Designing a minibinder against Prunus glutathione peroxidase

The target is glutathione peroxidase from Prunus: MGTYVAGSLDAKGKDVDLSVYRGKVLLIVNVASECGLTDENYPELTKLYQQYKDQGLEILAFPCNQFAAQEPGSNQQIEEFVCTRFKSGFQIFDKIEVNGDNAAPLYKFLRLGKWGFFDDDIQWNFAKFLVDKEGKVVNRYYPTTLPFSLEHDIKKLLAESHEC

The starting binder is: EFSEKQIKRDILFELGMAYYKNPKAFTEEKIVEVYEKLAKYYPDFDMEKLLKEAKEDPEKIKKEALELFEKIIR

Backbone model:
């Protein structure tokens, strides 16, 4: 019996079923196309994905318009923008809410995370969470923490054994 | 491994948010509160070192926080 949380999220609309990622290290990020942090984050996320995807890293990006309305486009427009400008390669999901009563169940789970007392609302675009291979939220990072700063933690999690 | 520079950047972001929400909230008490909050994100880092530096020149930290925050929220 693992420690992962089976978020009942399907691929159609807003949710991620974490059980499909069992055995992978997840970097989960709320994103925006029109933020001052956009050009600092997407290139580094792309490089991390390219470097570690074959070792078991997945990057799950969730567009969110709750911070200064900086992600106003449709899901299709957002996906086209990210693909054209950054050529990312990791999955861009449908737009969600991350704070408030209508926050996606995944984000309610993430915010309860490792320590519980870090259950502050998501601060801004590009807040980051790491989830280990067993589905446990192990770290949360500020929007201003650049993705390469997480590389050591990612490598540590990738090196850990996965429970059979 | 988080560099001191990266940790300070996160602190400055939180201070800038506090000022933006309420400009009168940029007090020494708020600065202490923010550094204590960030210490929970970086438990292996000597946050008291950075807090001591901030208390020695609060206007410098305020200026740096506002500069960072304005770049982010434009």
């Amino acid at each position: 019996m693992g420690t992962y949380v089976a978020g009942s999220l399907d691929a159609k609309g807003k949710d991620v079923d974490l059980s499909v990622y069992r055995g992978k290290v997840l970097l989960i990020v709320n994103v925006a196309s029109e933020c001052g942090l956009t050009d600092e984050n997407y290139p580094e996320l792309t490089k991390l994905y390219q470097q570690y995807k074959d070792q078991g890293l997945e990057i799950l990006a969730f567009p969110c318009n709750q911070f200064a309305a900086q992600e106003p486009g449709s899901n299709q427009q957002i996906e086209e923008f990210v693909c054209t400008r950054f050529k990312s390669g990791f999955q861009i999901f449908d737009k969600i809410e991350v704070n408030g009563d209508n926050a996606a169940p995944l984000y309610k789970f993430l915010r309860l995370g490792k320590w519980g007392f870090f259950d502050d609302d998501i601060q801004w675009n590009f807040a980051k969470f790491l989830v280990d291979k067993e589905g446990k939220v192990v770290n949360r990072y500020y929007p201003t923490t650049l993705p390469f700063s997480l590389e050591h933690d990612i490598k540590k999690l990738l090196a850990e054994s996965h429970e059979c | 491994e988080f560099s001191e520079k990266q940790i300070k950047r996160d602190i400055l972001f939180e201070l800038g948010m506090a000022y933006y929400k309420n400009p009168k909230a940029f007090t020494e008490e708020k600065i202490v509160e923010v550094y204590e909050k960030l210490a929970k994100y970086y438990p292996d880092f000597d946050m008291e070192k950075l807090l001591k530096e901030a208390k020695e020149d609060p206007e410098k930290i305020k200026k740096e926080a506002l500069e960072l925050f304005e770049k982010i929220i434009r």

Every structure and every shift in binding described here is a computational prediction, and none has been checked by experiment.

1. The first design changes the binder by p.Phe13Trp/p.Glu36Lys/p.Ile72Val. Phe13, in helix 1, rests against the target's Trp124, Tyr142, Pro143 and Thr144, while Glu36, in helix 2, has no steady partner. Ile72, in helix 4, touches target Leu37 and Trp124 and shares a backbone hydrogen bond with Gly36. With these substitutions installed, the binder is predicted to be superior, and it becomes the parent sequence. Trp13 keeps the old ring's neighbours and adds a hydrogen bond to target Gln123. Val72 keeps the packing without the backbone bond, and Lys36 remains unengaged. Elsewhere, binder Glu14 gains a hydrogen bond to target Gln123, and binder Lys71 a salt bridge to target Glu40. The new bonds may explain the gain, but this design alone cannot divide the credit.

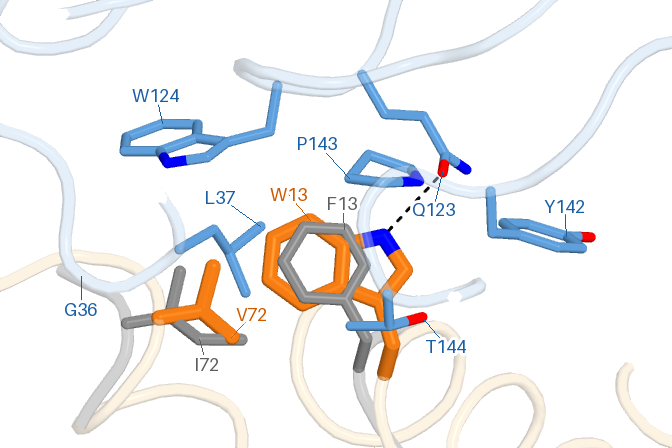
p.Phe13Trp/p.Ile72Val near target Gly36, Leu37, Gln123, Trp124 and Tyr142, with old side chains in gray, new ones in orange and target residues in blue. In every panel, a dashed line is a polar contact in that particular model; a bond that most other predictions lack is treated as absent in the text.

2. Next is p.Met17Arg, at a helix 1 position where methionine leans on target Gln123. In this variant, predicted recognition of the target is far poorer than in the parent sequence, so methionine stays. Arg17 still touches Gln123, but binder Trp13 and Glu14 lose their hydrogen bonds to it. A long, charged side chain probably disturbs the polar arrangement around that glutamine.

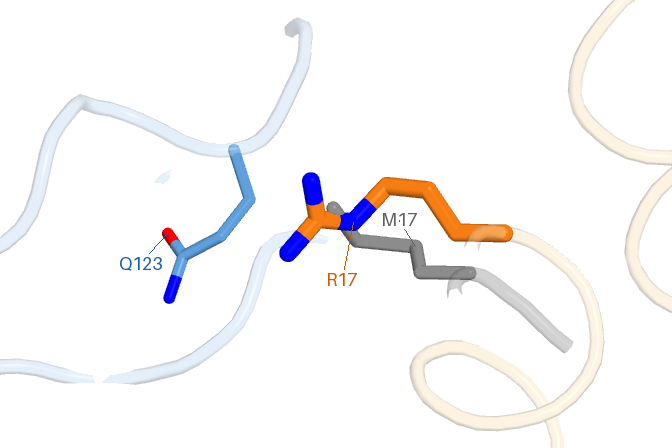
p.Met17Arg beside target Gln123.

3. The design p.Arg9Ser/p.Lys71Tyr/p.Arg74Leu replaces three positive residues. Arg9 in helix 1 and Lys71 in helix 4 form salt bridges with target Glu40, and Arg9 also bonds to the backbone of target Thr144. The terminal Arg74 uses its backbone to bond with target Gly36 and Gln70. Per the model, the combination probably impairs recognition severely, and it is dropped. The binder cannot be placed reliably, so its new contacts are unknown. Leaving Glu40 without its positive partners is a plausible cause.

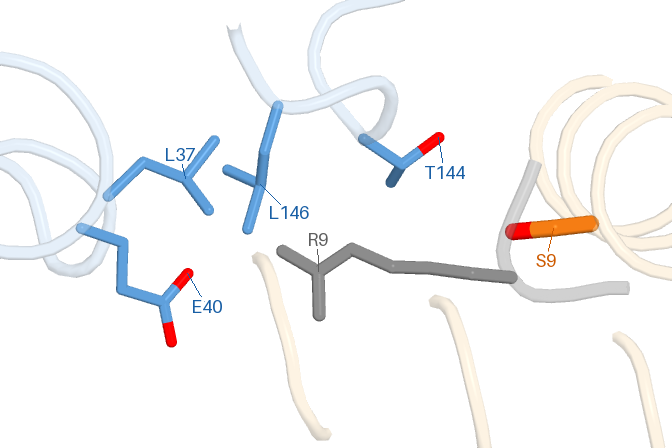
p.Arg9Ser with target Leu37, Glu40, Thr144 and Leu146.

4. The substitution p.Trp13Phe restores the original ring in helix 1, where tryptophan bonds to target Gln123 and lies against Trp124 and the stretch from Tyr142 to Thr144. After this change, the binder is expected to hold the target more loosely than the parent sequence does. Phe13 retains the packing but loses the bond to Gln123, as does binder Glu14, and new hydrogen bonds from binder Tyr41 and Tyr42 apparently do not compensate. This isolates a benefit of Trp13, which is kept. Its indole offers a broader surface and an NH donor that phenylalanine lacks.

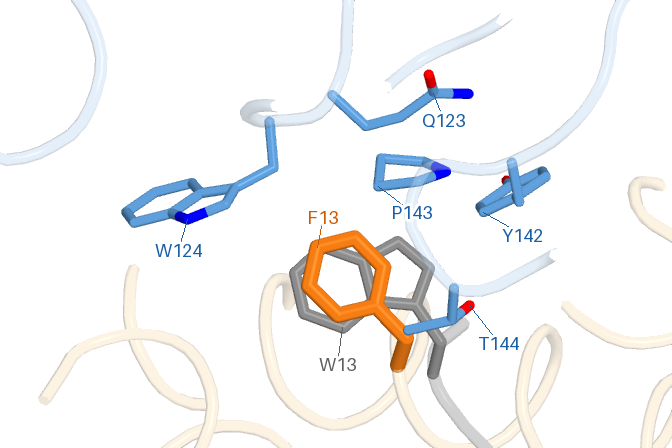
p.Trp13Phe among target Gln123, Trp124, Tyr142, Pro143 and Thr144.

5. In p.Trp13Met/p.Glu14Phe/p.Leu38Gln, all the replaced residues touch target Tyr142: Trp13 and Glu14 from helix 1, and Leu38 from helix 2. The first two also bond to target Gln123. If these substitutions are introduced, the predicted verdict for binding is a large impairment, and the parent sequence stands. No dependable bound arrangement emerges. Exchanging polar and nonpolar groups all around Tyr142 may spoil the fit, though no single substitution can be blamed.

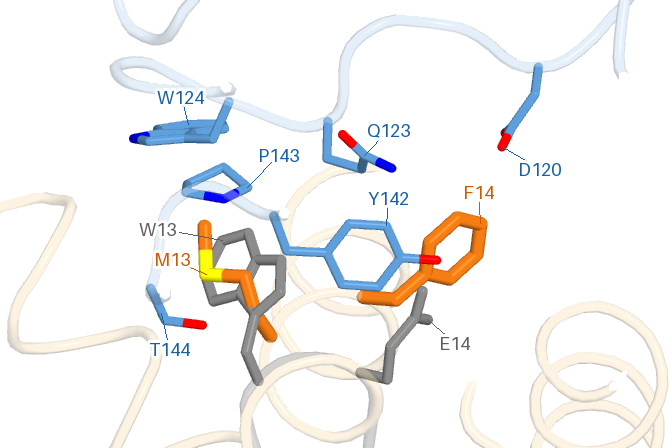
p.Trp13Met/p.Glu14Phe near target Gln123, Trp124 and Tyr142.

6. The design p.Asp10Tyr/p.Glu14His/p.Leu38Lys also alters residues that contact target Tyr142. Asp10, in helix 1, additionally hydrogen-bonds to target Thr144 and Thr145, including the latter's backbone. With this set installed, the binder is predicted to be greatly inferior, and it is discarded. Its position on the target is too uncertain to read contacts from. A bulky tyrosine is unlikely to reproduce the bonds of a compact carboxylate, although the other substitutions may contribute.

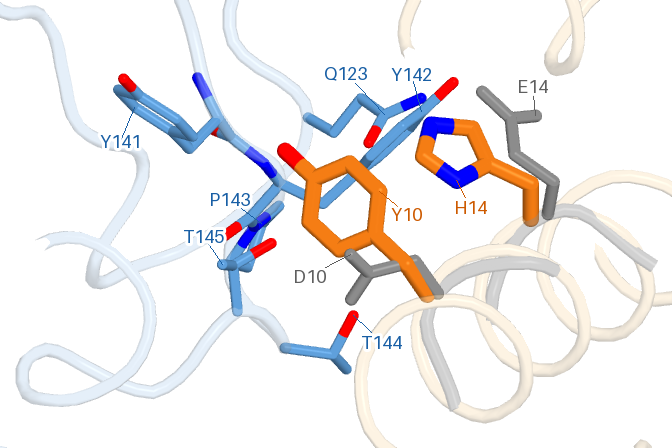
p.Asp10Tyr/p.Glu14His overlaid on the parent's pose, with target Gln123, Tyr142, Thr144 and Thr145.

7. In helix 4, p.Ile73Arg replaces a residue that sits against target Trp124 and bonds through its backbone to Gln70. Per the model, this probably weakens recognition a great deal, so isoleucine remains. Arg73 preserves those contacts, but binder Trp13 loses its bond to target Gln123, and binder Gln6 lets go of target Ser149. The local contacts do not explain the drop; perhaps arginine shifts how the whole binder sits.

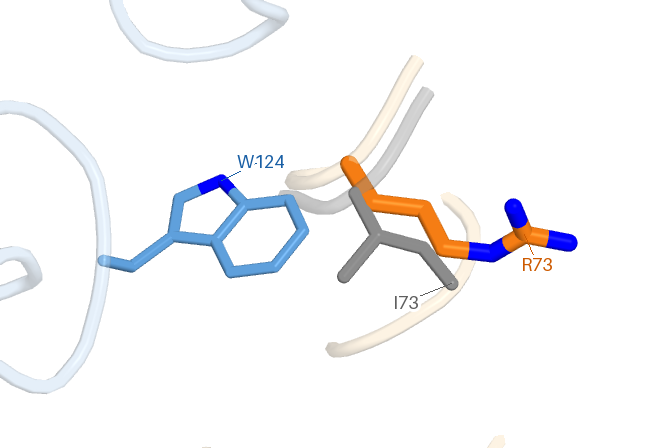
p.Ile73Arg next to target Trp124.

8. The substitution p.Glu1Asp shortens the binder's first residue, which lies in a loop and touches target His152. Afterwards, the modelled grip on the target is looser than that of the parent sequence, and Glu1 is retained. Asp1 still meets His152, while binder Lys40 loses contact with target Phe117. These differences offer no clear explanation.

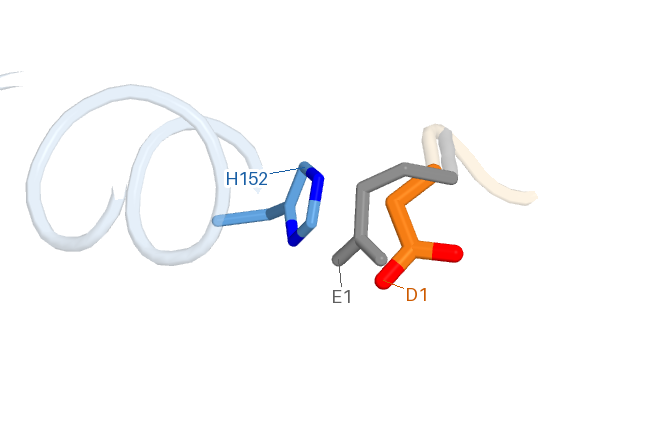
p.Glu1Asp beside target His152.

9. The design p.Glu14Gln/p.Tyr41Thr/p.Lys71Val spans three helices. Glu14 bonds to target Gln123 and Tyr142, Tyr41 in helix 2 lies against target Phe117 and Tyr142, and Lys71 pairs with target Glu40. If all three are introduced, the computed verdict is essentially no change in binding, and the parent sequence is kept. Gln14 still bonds to Gln123, while the hydrogen bond to Tyr142 now comes from Thr41. Val71 gives up the salt bridge and only grazes target Gly36. Either the lost interactions matter little, or gains and losses cancel.

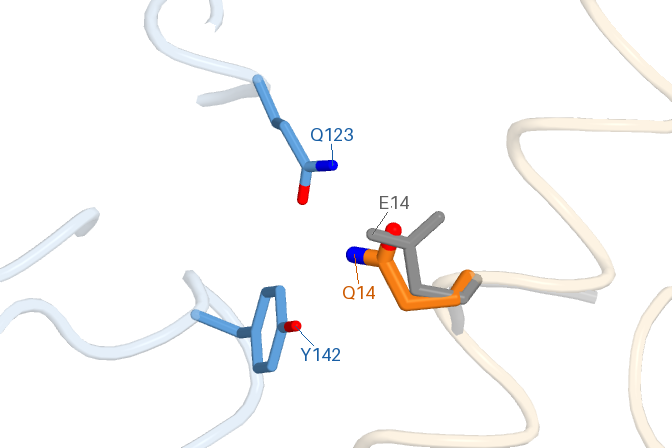
p.Glu14Gln with target Gln123 and Tyr142.

10. In the binder's opening loop, p.Phe2Tyr adds a hydroxyl to a ring that nestles against target Tyr141 and Ser149. In this variant, modelled recognition is much poorer than in the parent sequence, so Phe2 stays. Tyr2 keeps those neighbours and gains a hydrogen bond to target Asp153. However, binder Trp13 loses contact with target Pro143, and binder Arg74 loses its backbone bond to target Gly36. Accommodating the hydroxyl may cost more across the interface than the new bond returns.

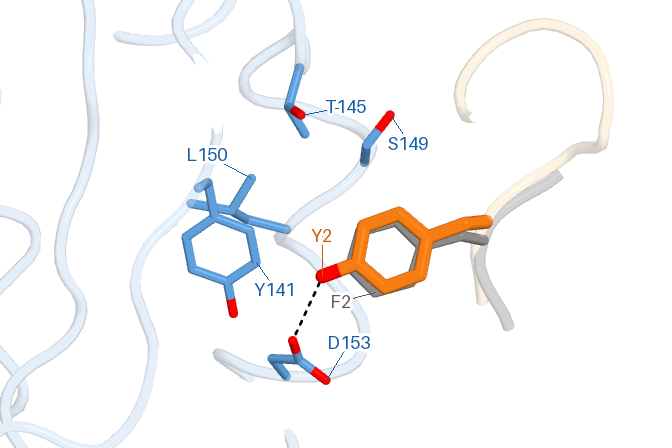
p.Phe2Tyr near target Tyr141, Ser149 and Asp153.

11. Next comes p.Gln6Trp/p.Leu38Val/p.Lys40Phe. Gln6, in helix 1, hydrogen-bonds to target Ser149 and the backbones of Thr144 and Leu146. In helix 2, Leu38 touches target Tyr142 and Lys40 touches target Phe117. The model indicates that recognition probably suffers heavily, and the set is dropped. Val38 still reaches Tyr142, and Phe40 meets target Trp115, Phe117 and Phe118. Trp6 keeps the Ser149 bond but loses those to the backbone, and binder Phe2 comes away from target Tyr141 and Ser149. The added aromatic contact seems a poor exchange for these losses.

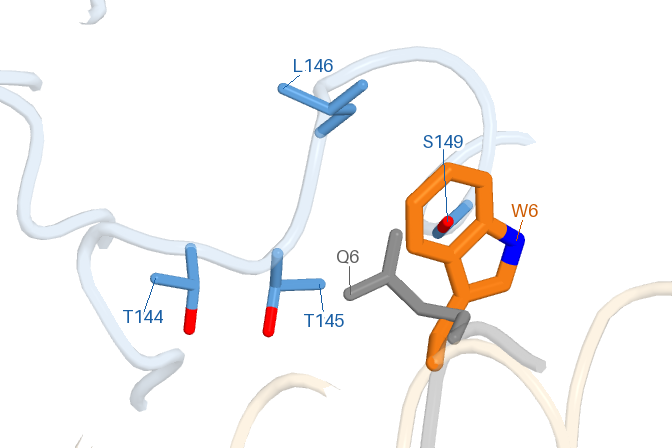
p.Gln6Trp with target Thr144, Thr145, Leu146 and Ser149.

12. The substitution p.Tyr41Gln removes the helix 2 ring that rests on target Phe117 and Tyr142. After it, the binder is predicted to hold the target more tightly than the parent sequence does, and this design becomes the new parent. Gln41 stays against Tyr142 and forms a hydrogen bond to the backbone of target Arg140, in a strand. Neither it nor binder Lys40 now contacts Phe117. A flexible amide that reaches the strand's backbone appears more useful here than a ring against Phe117.

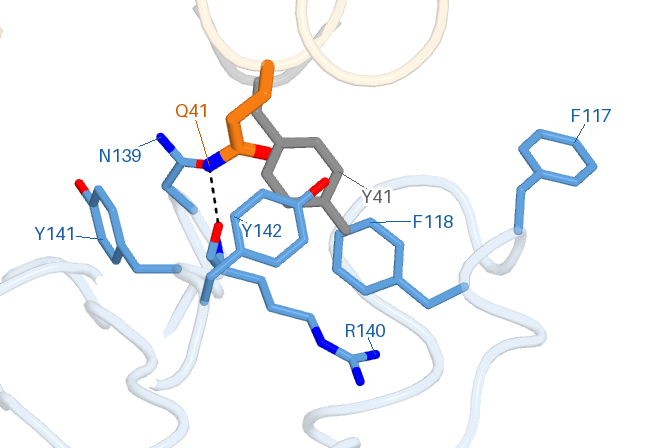
p.Tyr41Gln near target Phe117, Arg140 and Tyr142.

13. The design p.Asp10Ser/p.Tyr42Leu/p.Ile73Phe changes the aspartate bonded to target Thr144 and Thr145, a loop tyrosine that brushes Thr145, and the isoleucine beside target Trp124. With these installed, the binder is expected to be far inferior to the parent sequence, which stands. The prediction settles on no trustworthy placement. Serine may be too short, and lack the charge, to replace Asp10, but its effect is not separated from the others.

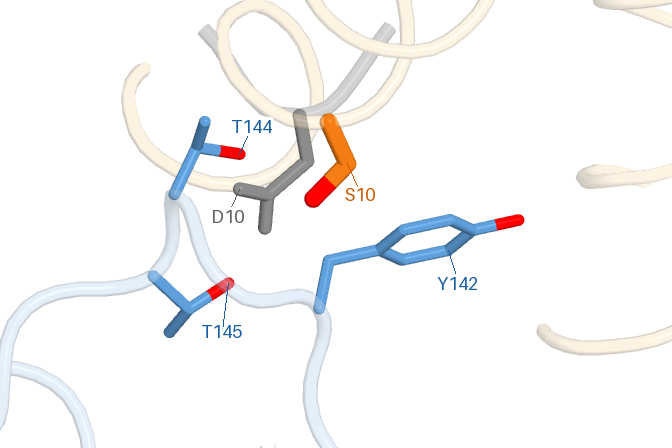
p.Asp10Ser with target Tyr142, Thr144 and Thr145.

14. In p.Arg9Trp/p.Met17Ile/p.Tyr42Thr, the outgoing Arg9 engages target Glu40 and Thr144, whereas Met17 and Tyr42 only skim target Gln123 and Thr145, respectively. In this variant, computed recognition falls far below that of the parent sequence, and nothing is carried forward. The complex is too uncertain to describe. Losing the arginine's polar bonds is a reasonable suspect, since the other two residues make so little contact.

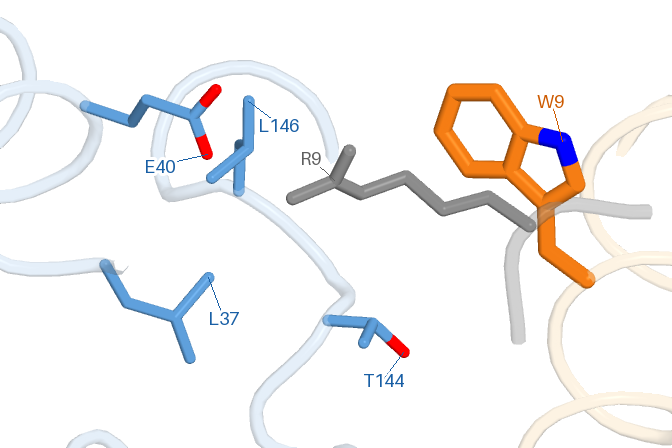
p.Arg9Trp among target Leu37, Glu40, Thr144 and Leu146.

15. The design p.Gln6Asn/p.Gln41Leu/p.Ile73Ser alters residues with backbone interactions: Gln6 bonds to target Thr144 and Leu146, Gln41 to target Arg140, and Ile73 to target Gln70. Per the model, recognition is probably much weaker, so the parent sequence remains. Asn6 still bonds to target Leu146 and Ser149 but misses Thr144. Leu41 touches target Phe117 and Tyr142 without the Arg140 bond, and Ser73 stays by target Trp124 but loses Gln70. Binder Trp13 also loses its bond to target Gln123. The decline likely reflects these losses together.

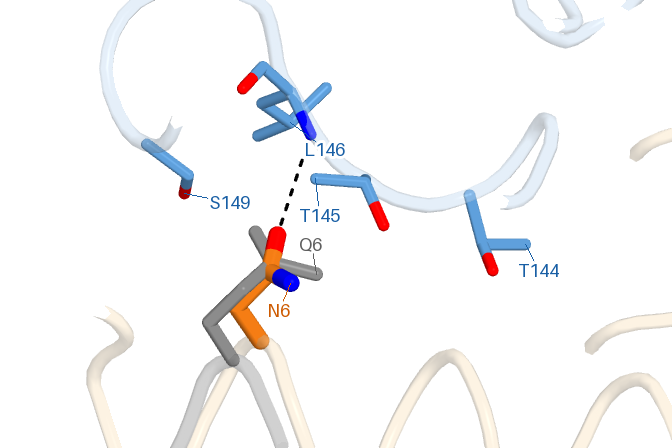
p.Gln6Asn beside target Thr144, Thr145, Leu146 and Ser149.

16. The single substitution p.Arg9Val replaces the helix 1 residue that links target Glu40 and the Thr144 backbone. After it, the binder's predicted hold is far looser than the parent's, and arginine is kept. Val9 scarcely reaches Thr144 and makes neither the salt bridge nor the hydrogen bond. Binder Gln6 also loses its bonds to the target backbone, suggesting that arginine's reach and charge help seat this part of the helix.

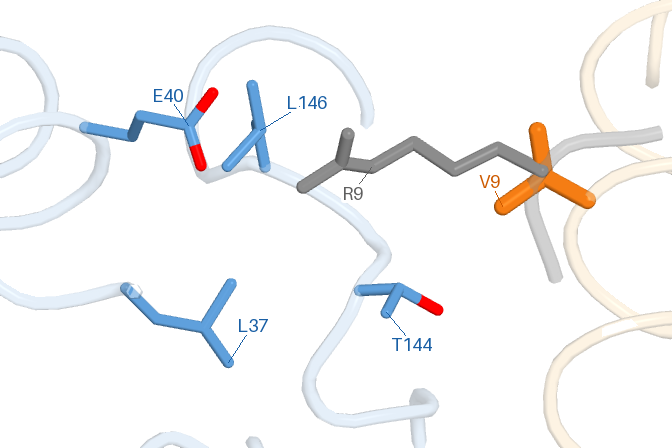
p.Arg9Val with target Leu37, Glu40, Thr144 and Leu146.

17. In helix 2, p.Leu38Glu puts a carboxylate where leucine contacts target Tyr142. If it is introduced, the forecast for binding is impairment, so Leu38 stays. Glu38 keeps the contact and adds a hydrogen bond to Tyr142, and binder Lys21 gains a salt bridge to target Asp119. Yet binder Gln41 loses its hold on target Arg140 and Tyr142. The glutamate may displace a neighbour whose interactions are worth more than its own.

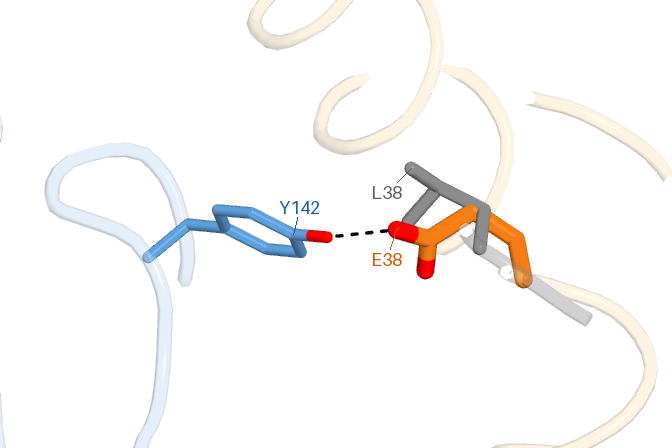
p.Leu38Glu next to target Tyr142.

18. The substitution p.Phe2Asn swaps the loop ring lying against target Tyr141 and Ser149 for a small amide. In this variant, recognition is predicted to be much poorer than in the parent sequence, and the change is dropped. Asn2 makes only faint contact with Ser149, binder Gln6 loses that serine, and binder Lys71 loses its salt bridge to target Glu40. Together with the tyrosine result, this suggests that the site prefers a purely nonpolar ring.

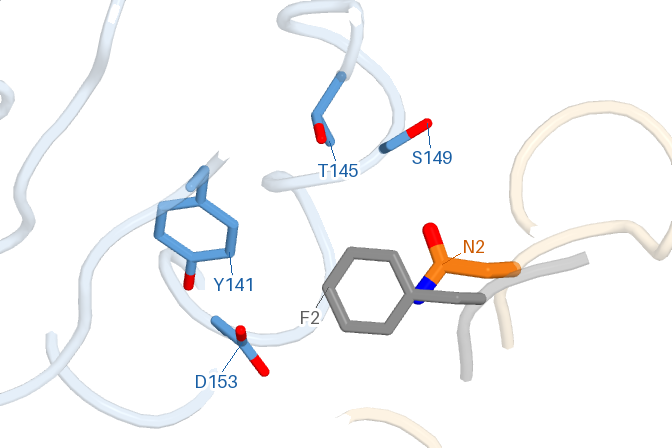
p.Phe2Asn near target Tyr141, Thr145, Ser149 and Asp153.

The best design overall is design 12, which carries p.Phe13Trp/p.Glu36Lys/p.Tyr41Gln/p.Ile72Val and is predicted to bind far better than the starting binder: EFSEKQIKRDILWELGMAYYKNPKAFTEEKIVEVYKKLAKQYPDFDMEKLLKEAKEDPEKIKKEALELFEKVIR

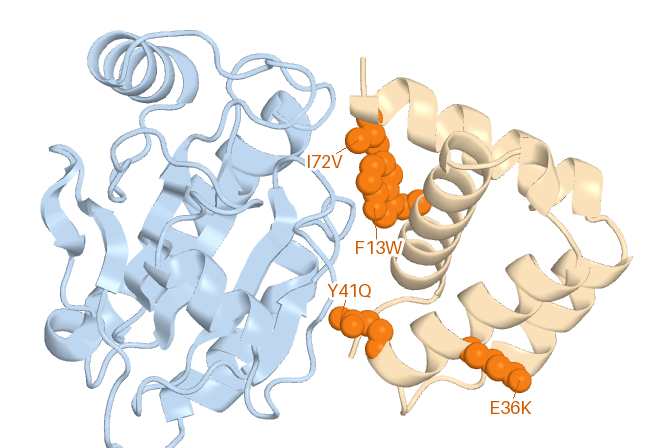
The final complex, with the target in pale blue, the binder in pale orange and side chains that differ from the start as orange spheres.

The predictions favor a binder whose helix 1 grips the target loop from Tyr142 to Leu146. The clearest preferences there are arginine at binder position 9, reaching target Glu40 and the Thr144 backbone, and tryptophan at 13, combining broad packing with a bond to target Gln123. Binder Gln6 and Asp10 supply hydrogen bonds to the loop and look worth keeping, although they are only ever changed alongside other residues.

Around that core, the predictions favor phenylalanine at binder position 2 against target Tyr141, leucine at 38 against target Tyr142, glutamine at 41 for the target's Arg140 backbone, and isoleucine at 73 beside target Trp124. Glutamate is preferred to aspartate at position 1, for unclear reasons, while the charges at 14 and 71 are dispensable in at least one combination. The changes to avoid are arginine at 17 or 73, glutamate at 38, and polar groups at 2. An added hydrogen bond or aromatic contact is no guarantee of better predicted binding when established contacts give way elsewhere.